The surface this nanobody covers is a mostly helical patch on an SCP2 domain-containing protein from Alphaproteobacteria. Methionine, leucine, phenylalanine and proline side chains lie there among polar groups, and the adjoining loops carry several charges.

Target sequence: MTVDQIEAQMKANVLNFVGLGALVKFELGGGSTLFIDGRTTPPTISREGGTPDTTLTISPENLAKLADGKLAPTLAFMTGKLKVSGSMGIALKLANMLED

Starting nanobody sequence: EVQLVESGGGVVQPGGSLRLSCAASGFTYPIVGMSWVRQAPGKGPEWVSSIKVEEDEPLYADSVKGRFTISRDNSKNTLYLQMNSLRPEDTALYYCARDVEDENGRYKTYSSQGTLVTVSS

The predicted pose of the binder on its target:
């Protein structure tokens, strides 16, 4: 999936992020980023944002697998496919919310 | 209600040992994965060790291989981490996590609040 496709899917499912309570940045490689701002109701999805509470570094392909429930977050950590800066709790909460 | 309750953390001298326990309750879906993750003060989380339940094969980060042993007791629904030859860099908040597979074949992850391990002389 492309970054544009991922953004569109997140926007289509934006209500899944109600209750996140944090600003999360995705670093997707090649300088591409996405932000989920779960501090508001409804949450917002954008290409720019402020200082995140948590940053997830992950390829677009692996992010799509997480969102589809086909990659467990612990396996992604184990193999280096997912890196987290900030809160572990927010990262795990968001991984569950990414599923439709 | 899903609960993961940790114990066994504390302060230990370099070269010492600790055993962490993580007891699970309230899970309604099959547990398919079990993991330990740690977070040193001011750092991001780091994967430590996992068991894939289907394969029952332990896996370790390079930084802990040969020193840490993951195990489980299914009758007590408890995951363990035996930590030997501890170093100051092992100082961290240690979380246990459980992955389940729901009725639609999708993974969900639950984690504990963490227990502090301090390795200091």
């Amino acid at each position: 999936m492309t970054v544009d496709q991922i953004e569109a899917q997140m926007k289509a499912n934006v209500l899944n992020f109600v209750g996140l309570g944090a600003l999360v940045k995705f670093e997707l490689g090649g300088g591409s980023t996405l932000f989920i701002d779960g501090r508001t109701t409804p949450p917002t999805i954008s290409r720019e944002g402020g200082t995140p509470d948590t940053t997830l570094t992950i390829s677009p392909e692996n992010l799509a697998k997480l969102a589809d429930g086909k990659l467990a977050p612990t396996l992604a950590f184990m193999t280096g496919k997912l890196k987290v800066s900030g809160s572990m709790g927010i990262a795990l909460k968001l991984a569950n919310m990414l599923e439709d | 209600e899903v609960q993961l309750v940790e114990s066994g953390g504390g302060v230990v001298q370099p070269g010492g040992s600790l055993r962490l326990s993580c007891a699970a309750s309230g899970f309604t879906y099959p547990i398919v994965g079990m993991s330990w993750v740690r977070q040193a003060p001011g750092k991001g989380p780091e994967w430590v060790s996992s068991i894939k339940v289907e394969e029952d094969e332990p896996l370790y980060a390079d930084s802990v291989k040969g020193r840490f042993t993951i195990s489980r007791d299914n009758s007590k629904n408890t995951l363990y981490l035996q930590m030997n030859s501890l170093r100051p860099e092992d100082t961290a908040l240690y979380y246990c996590a459980r992955d389940v597979e729901d009725e639609n074949g999708r993974y969900k992850t639950y984690s504990s609040q963490g227990t502090l391990v301090t390795v200091s002389s």

Residues are numbered sequentially along each chain, not by an antibody scheme. All the complexes are modelled, so every binding outcome is a prediction rather than a measurement.

At the start, the binder's Val37, Pro45, Trp47 and Leu59 together cover the target's Phe77, Met78, Val84 and Met88, while its third complementarity-determining loop, CDR3, reaches residues around target Ala72 and Asn96. Each variant is made from the running best, initially this starting design.

What does Y107R do in CDR3? It is predicted to be harmful. The binder's Tyr107 lies against target Lys70 and Ala72, whereas the arginine variant cannot be placed reliably on the target. Trading an aromatic ring for a positive charge beside a lysine is a plausible cause, and the tyrosine stays.

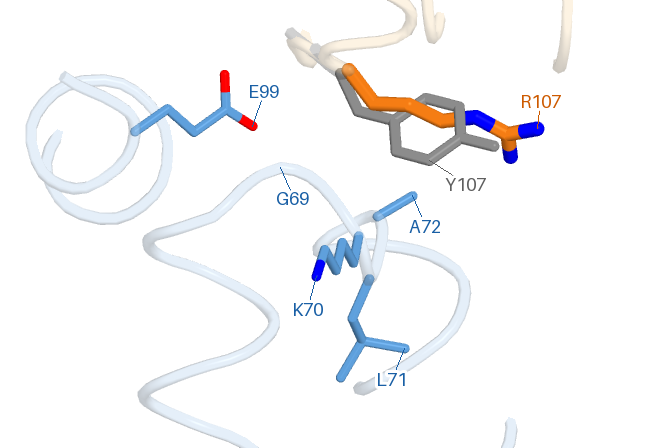
Y107R is shown near target Lys70, Leu71 and Ala72, with the old side chain gray, the new one orange and target residues blue. Only one of the repeated predictions is pictured each time, with dashes for its possible hydrogen bonds; the text follows the consensus of the predictions, so the two can differ.

How does T109V, further along CDR3, fare? The modelled interface improves greatly, and this variant becomes the running best. Like threonine, the binder's Val109 touches target Pro73 and hydrogen bonds through its backbone to target Asn96, but it also reaches target Leu92. Replacing a hydroxyl with a methyl keeps the branched shape and probably suits these nonpolar neighbors better. Binder Tyr107 also gains contact with target Leu71.

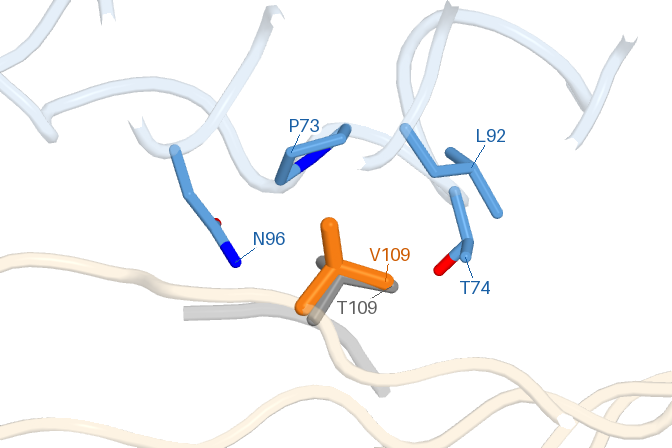
T109V is shown with target Pro73, Thr74, Leu92 and Asn96.

What follows when D99S/R106Q removes two charges from CDR3? The pair is computed to be strongly unfavorable. In the running best, binder Asp99 touches and hydrogen bonds to target Thr74, while binder Arg106 rests on target Gly69 and forms a salt bridge with target Asp100. Serine has less reach and glutamine cannot form a salt bridge, but the variant yields no dependable complex, and either mutation could be responsible.

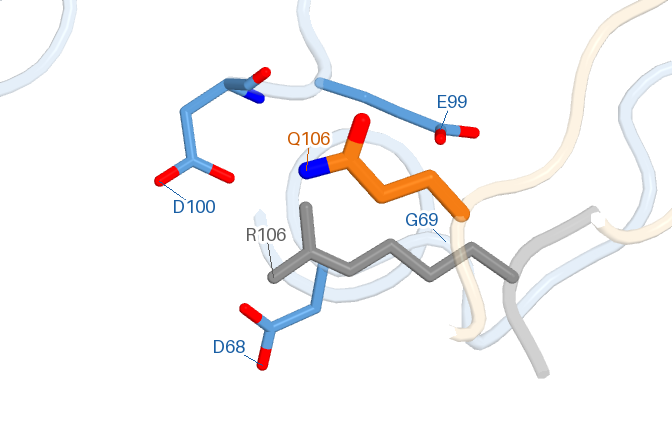
R106Q is overlaid on the earlier design's pose, near target Asp68, Gly69, Glu99 and Asp100.

What about Y29D/K52L, in CDR1 and CDR2? This variant is predicted to be very helpful, and both mutations are carried forward. Binder Lys52 only grazes target Met78, whereas Leu52 settles against target Leu75, a natural hydrophobic partner. Binder position 29 has no lasting target contact in either form. Elsewhere, binder Tyr95 meets target Met88, and binder Asp99 adds contact with target Ala72 and a hydrogen bond to the target's Thr74 backbone. The two mutations arrive together, so their shares of the gain are unknown.

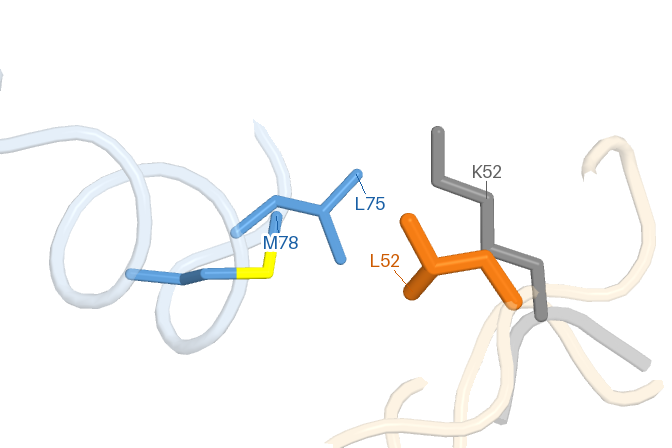
K52L is shown with target Leu75 and Met78.

Suppose Y107G/V109Y moves the tyrosine along CDR3: what happens? The modelled interface deteriorates sharply. Binder Tyr107 lies across target Lys70, Leu71 and Ala72, with a backbone hydrogen bond to target Gly69, and binder Val109 fits against target Pro73 and Leu92. The variant has no trustworthy placement, perhaps because it strips away packing at one position while crowding the other.

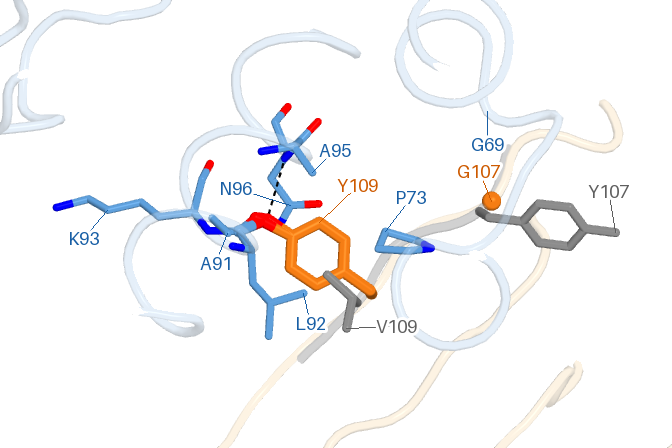
Y107G and V109Y are shown with target residues including Gly69, Pro73, Leu92 and Asn96.

How does CDR3 respond to D99L/G105H? The result is computed to be highly unfavorable. Binder Asp99 hydrogen bonds to both the side chain and the backbone of target Thr74, which a leucine side chain cannot do. Binder Gly105 merely brushes target Gly69, though histidine could restrict how the loop bends. The variant's position on the target is uncertain, so both explanations remain inferences.

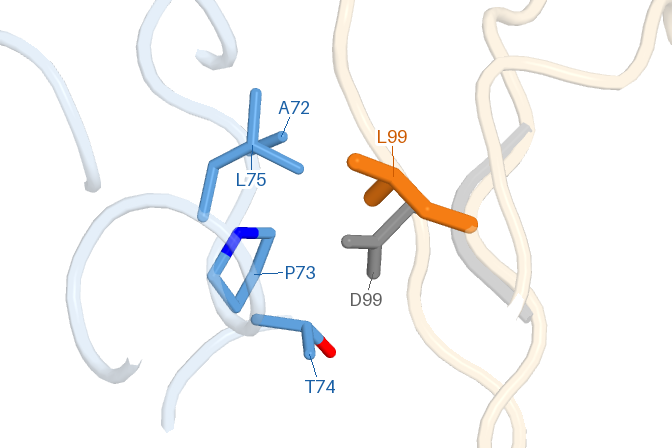
D99L is overlaid on the earlier design's pose, beside target Ala72, Pro73, Thr74 and Leu75.

What comes of changing adjacent CDR3 residues with Y107N/K108R? The pair is predicted to be harmful. Binder Asn107 keeps the backbone hydrogen bond to target Gly69, adds another from its side chain, and still touches target Leu71 and Ala72, but loses target Lys70. Binder Arg108 rests on target Asn96, giving up the lysine's salt bridge with target Glu99. The added hydrogen bond apparently does not repay these losses.

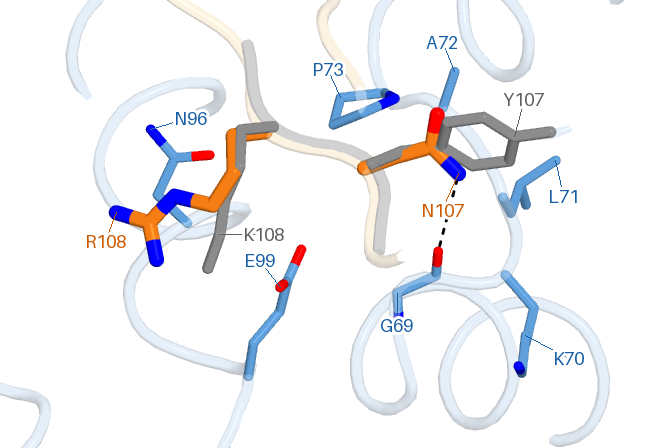
Y107N and K108R are shown with target residues including Gly69, Lys70, Asn96 and Glu99.

And if that arginine comes with a CDR1 mutation, as G33S/K108R? The modelled interface is about as good as before, so the running best stands. Binder Ser33 reaches target Leu75, where glycine makes no steady contact, and binder Asp99 gains a hydrogen bond to that leucine's backbone. This time binder Arg108 forms salt bridges with target Glu99 and Asp100 while touching target Asn96. The extra contacts do not explain the lack of gain.

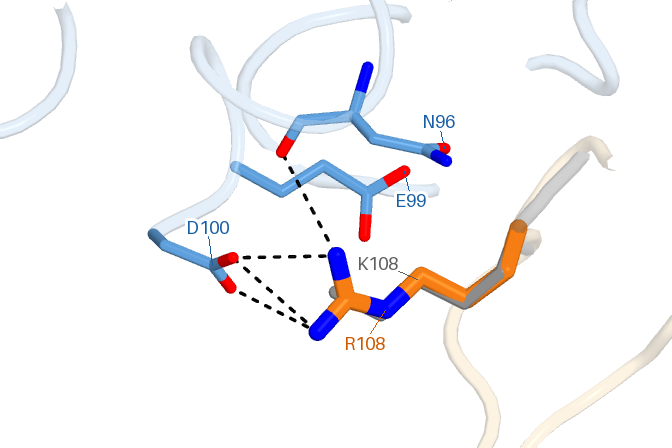
K108R is shown with target Asn96, Glu99 and Asp100.

What is the effect of S35E, on the strand after CDR1? It is computed to be unfavorable. Binder Ser35 scarcely reaches target Thr74, while Glu35 both presses against it and hydrogen bonds to it. Contacts alone would suggest a gain. One possible cost is the partial burial of a second negative charge near binder Asp99, which already engages this threonine.

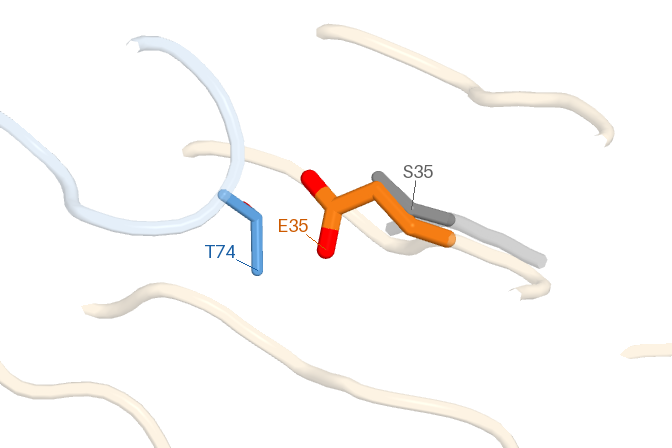
S35E is shown with target Thr74.

Does G105Y, which adds a ring to CDR3, make a difference? It is predicted to be harmless but no real help, and is not kept. Binder Gly105 skims target Gly69, and Tyr105 makes only glancing contact with target Gly69 and Lys70. The ring seems to find little to hold at this edge of the interface.

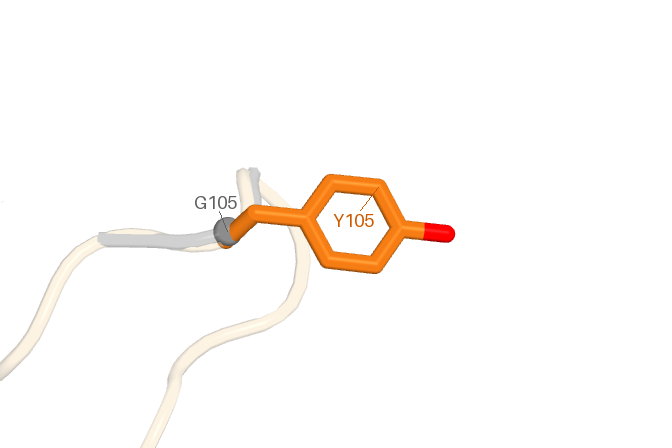
G105Y is shown with no target residue close enough to be drawn.

What happens when V109T restores the starting residue in this newer background? The modelled interface deteriorates greatly. Binder Thr109 retains target Pro73 and the backbone hydrogen bond to target Asn96, but loses target Leu92. Binder Tyr95 also leaves target Met88, and binder Asp99 loses its bond to the target's Thr74 backbone. Seen now in both directions, the swap supports a preference for a nonpolar group here.

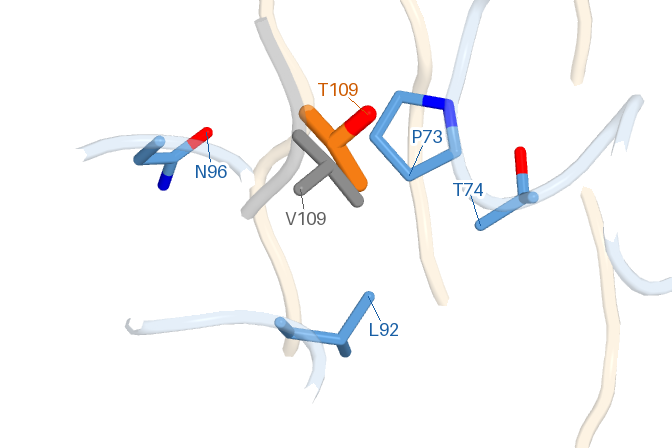
V109T is shown with target Pro73, Thr74, Leu92 and Asn96.

How does D29Y/L52D, which moves an aspartate from CDR1 to CDR2, turn out? It is predicted to be very harmful. Binder Asp52 makes no stable contact in place of leucine's packing against target Leu75, and binder position 29 still has no steady partner. Binder Arg106 gains bonds to target Glu99 and the target's Ala67 backbone, but binder Tyr95 and Asp99 suffer the same losses as with V109T. A carboxylate is probably a poor neighbor for leucine, although D29Y may also contribute.

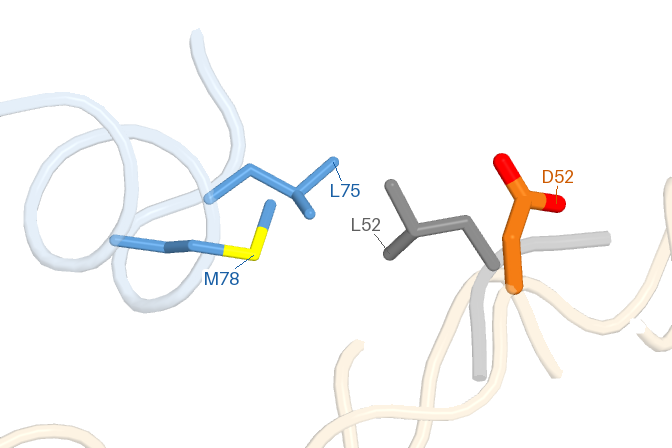
L52D is shown with target Leu75 and Met78.

What does I31P/G33S do within CDR1? It is computed to be favorable, and both mutations join the running best. Binder Ser33 again touches target Leu75, and binder Asp99 again bonds to that residue's backbone, though binder Tyr95 loses target Met88. Neither isoleucine nor proline at binder position 31 steadily contacts the target. Since G33S/K108R is neutral, proline may help by shaping the loop, or Arg108 may have masked a benefit of serine.

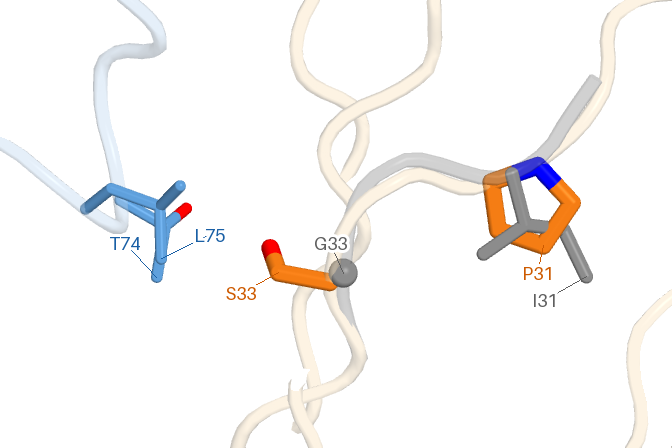
I31P and G33S are shown with target Thr74 and Leu75.

What if D99E lengthens the acidic side chain at the start of CDR3? The mutation is computed to be strongly unfavorable. The binder's new glutamate keeps aspartate's contacts with target Ala72 and Thr74, including the hydrogen bonds, but misses the backbone of target Leu75. Binder Ser33 also parts from that leucine, and binder Val37 from target Phe77. With charge unchanged, the extra methylene probably disturbs a close fit.

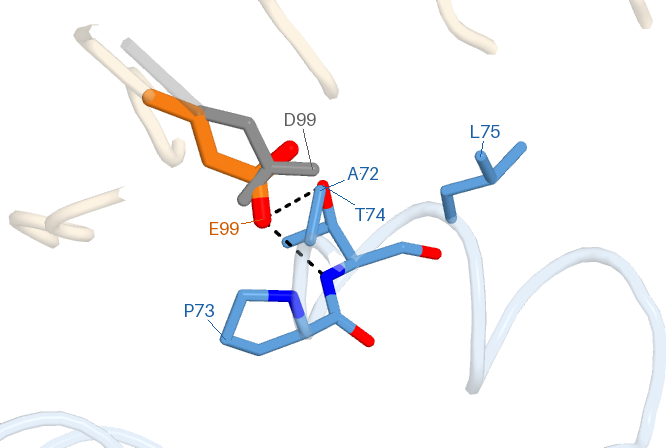
D99E is shown with target Ala72, Pro73, Thr74 and Leu75.

Where does L52N/V109T, making two side chains polar, lead? The modelled interface deteriorates severely. In the running best, binder Leu52 sits lightly against target Leu75 and Met78, and binder Val109 contacts target Pro73 and Leu92. No reliable arrangement emerges for the variant. The earlier result for V109T alone suggests it could account for much of the loss, leaving asparagine's part unresolved.

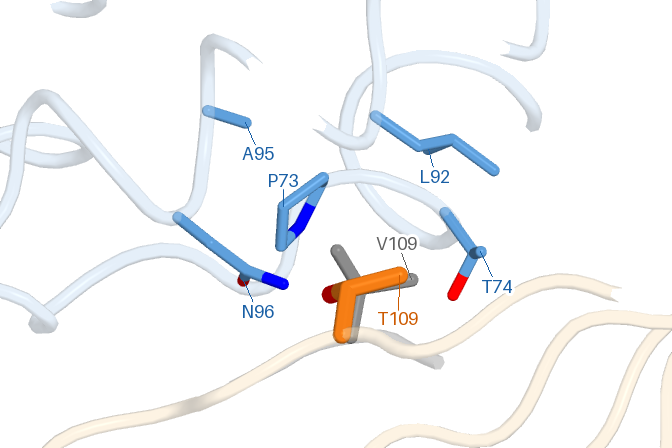
V109T is shown with target Pro73, Thr74, Leu92, Ala95 and Asn96.

What results from S50G, on the strand entering CDR2? It is predicted to be harmful. Binder Ser50 has only a faint contact with target Met78 and glycine has no steady one, while binder Tyr95 regains target Met88. These small shifts hardly explain the outcome, though glycine's flexibility may loosen the strand.

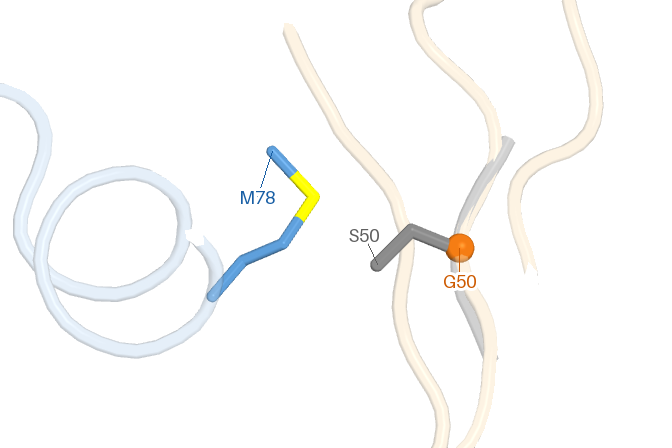
S50G is shown with target Met78.

How does V109Y behave on its own? The computed effect is highly unfavorable. Binder Tyr109 still touches target Pro73 and Leu92 and adds target Thr74, but its backbone hydrogen bond to target Asn96 is gone. Binder Ser33 loses target Leu75, while binder Tyr95 picks up target Met88. The ring likely needs enough room to displace the loop's backbone.

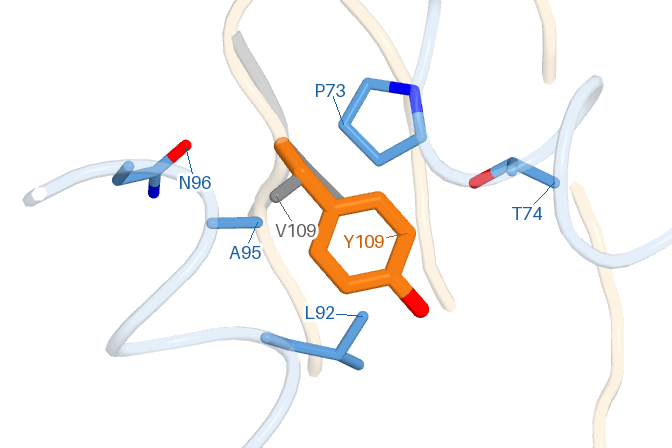
V109Y is shown with target Pro73, Thr74, Leu92, Ala95 and Asn96.

What does a larger hydrophobic residue in CDR2, L52W, bring? The modelled interface deteriorates. Binder Trp52 lies more fully against target Leu75 and Met78 than leucine does. However, binder Ser33 trades its contact with target Leu75 for a hydrogen bond to target Thr74, and binder Asp99 loses its bond to the target's Leu75 backbone. The added bulk appears to gain local packing at its neighbors' expense.

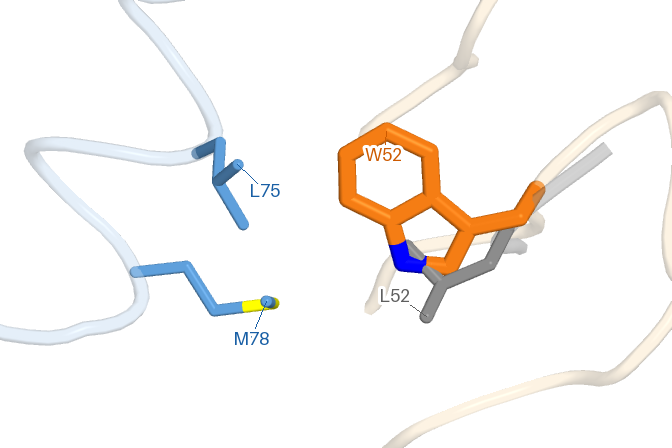
L52W is shown with target Leu75 and Met78.

The best design overall carries Y29D/I31P/G33S/K52L/T109V. Its interface is modelled with confidence and is predicted to be far better than the starting one.

Final nanobody sequence: EVQLVESGGGVVQPGGSLRLSCAASGFTDPPVSMSWVRQAPGKGPEWVSSILVEEDEPLYADSVKGRFTISRDNSKNTLYLQMNSLRPEDTALYYCARDVEDENGRYKVYSSQGTLVTVSS

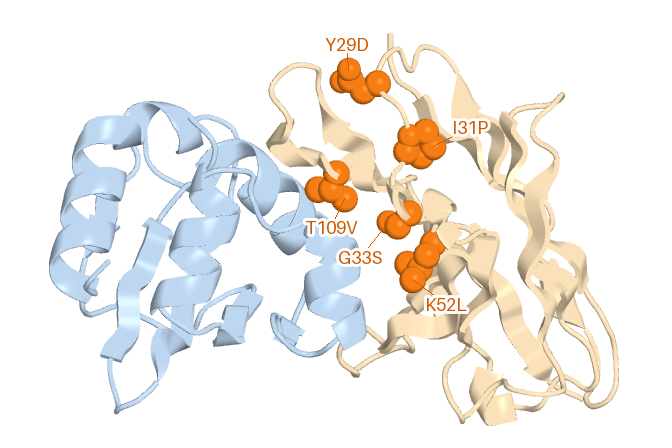
The whole final complex is shown with the target pale blue, the binder pale orange and the side chains that differ from the start as orange spheres.

Against this target, the predictions favor closely fitted side chains around its Pro73, Thr74 and Leu75. The clearest preferences are aspartate at binder position 99, hydrogen bonding to target Thr74 and the target's Leu75 backbone, and a compact nonpolar valine at binder position 109, touching target Pro73 and Leu92 while its backbone bonds to target Asn96. The binder's Leu52 and Ser33 are favored near target Leu75, though their gains come jointly with binder Asp29 and Pro31, respectively.

Around this center, the favored design keeps binder Tyr107 across target Lys70 to Ala72, and the binder's positive Arg106 and Lys108 paired with target Glu99. Binder Val37, Pro45, Trp47 and Leu59 cover the hydrophobic patch, and binder Gln39 bonds to the target's Gly86 backbone, although no variant tests these framework positions.

In the binder, the predictions argue against lengthening Asp99 or removing its carboxylate, polar or bulky replacements at 52 and 109, loss of the ring at 107, glutamate at 35 and glycine at 50. They tend to favor preserving the existing backbone hydrogen bonds over adding contacts with larger side chains.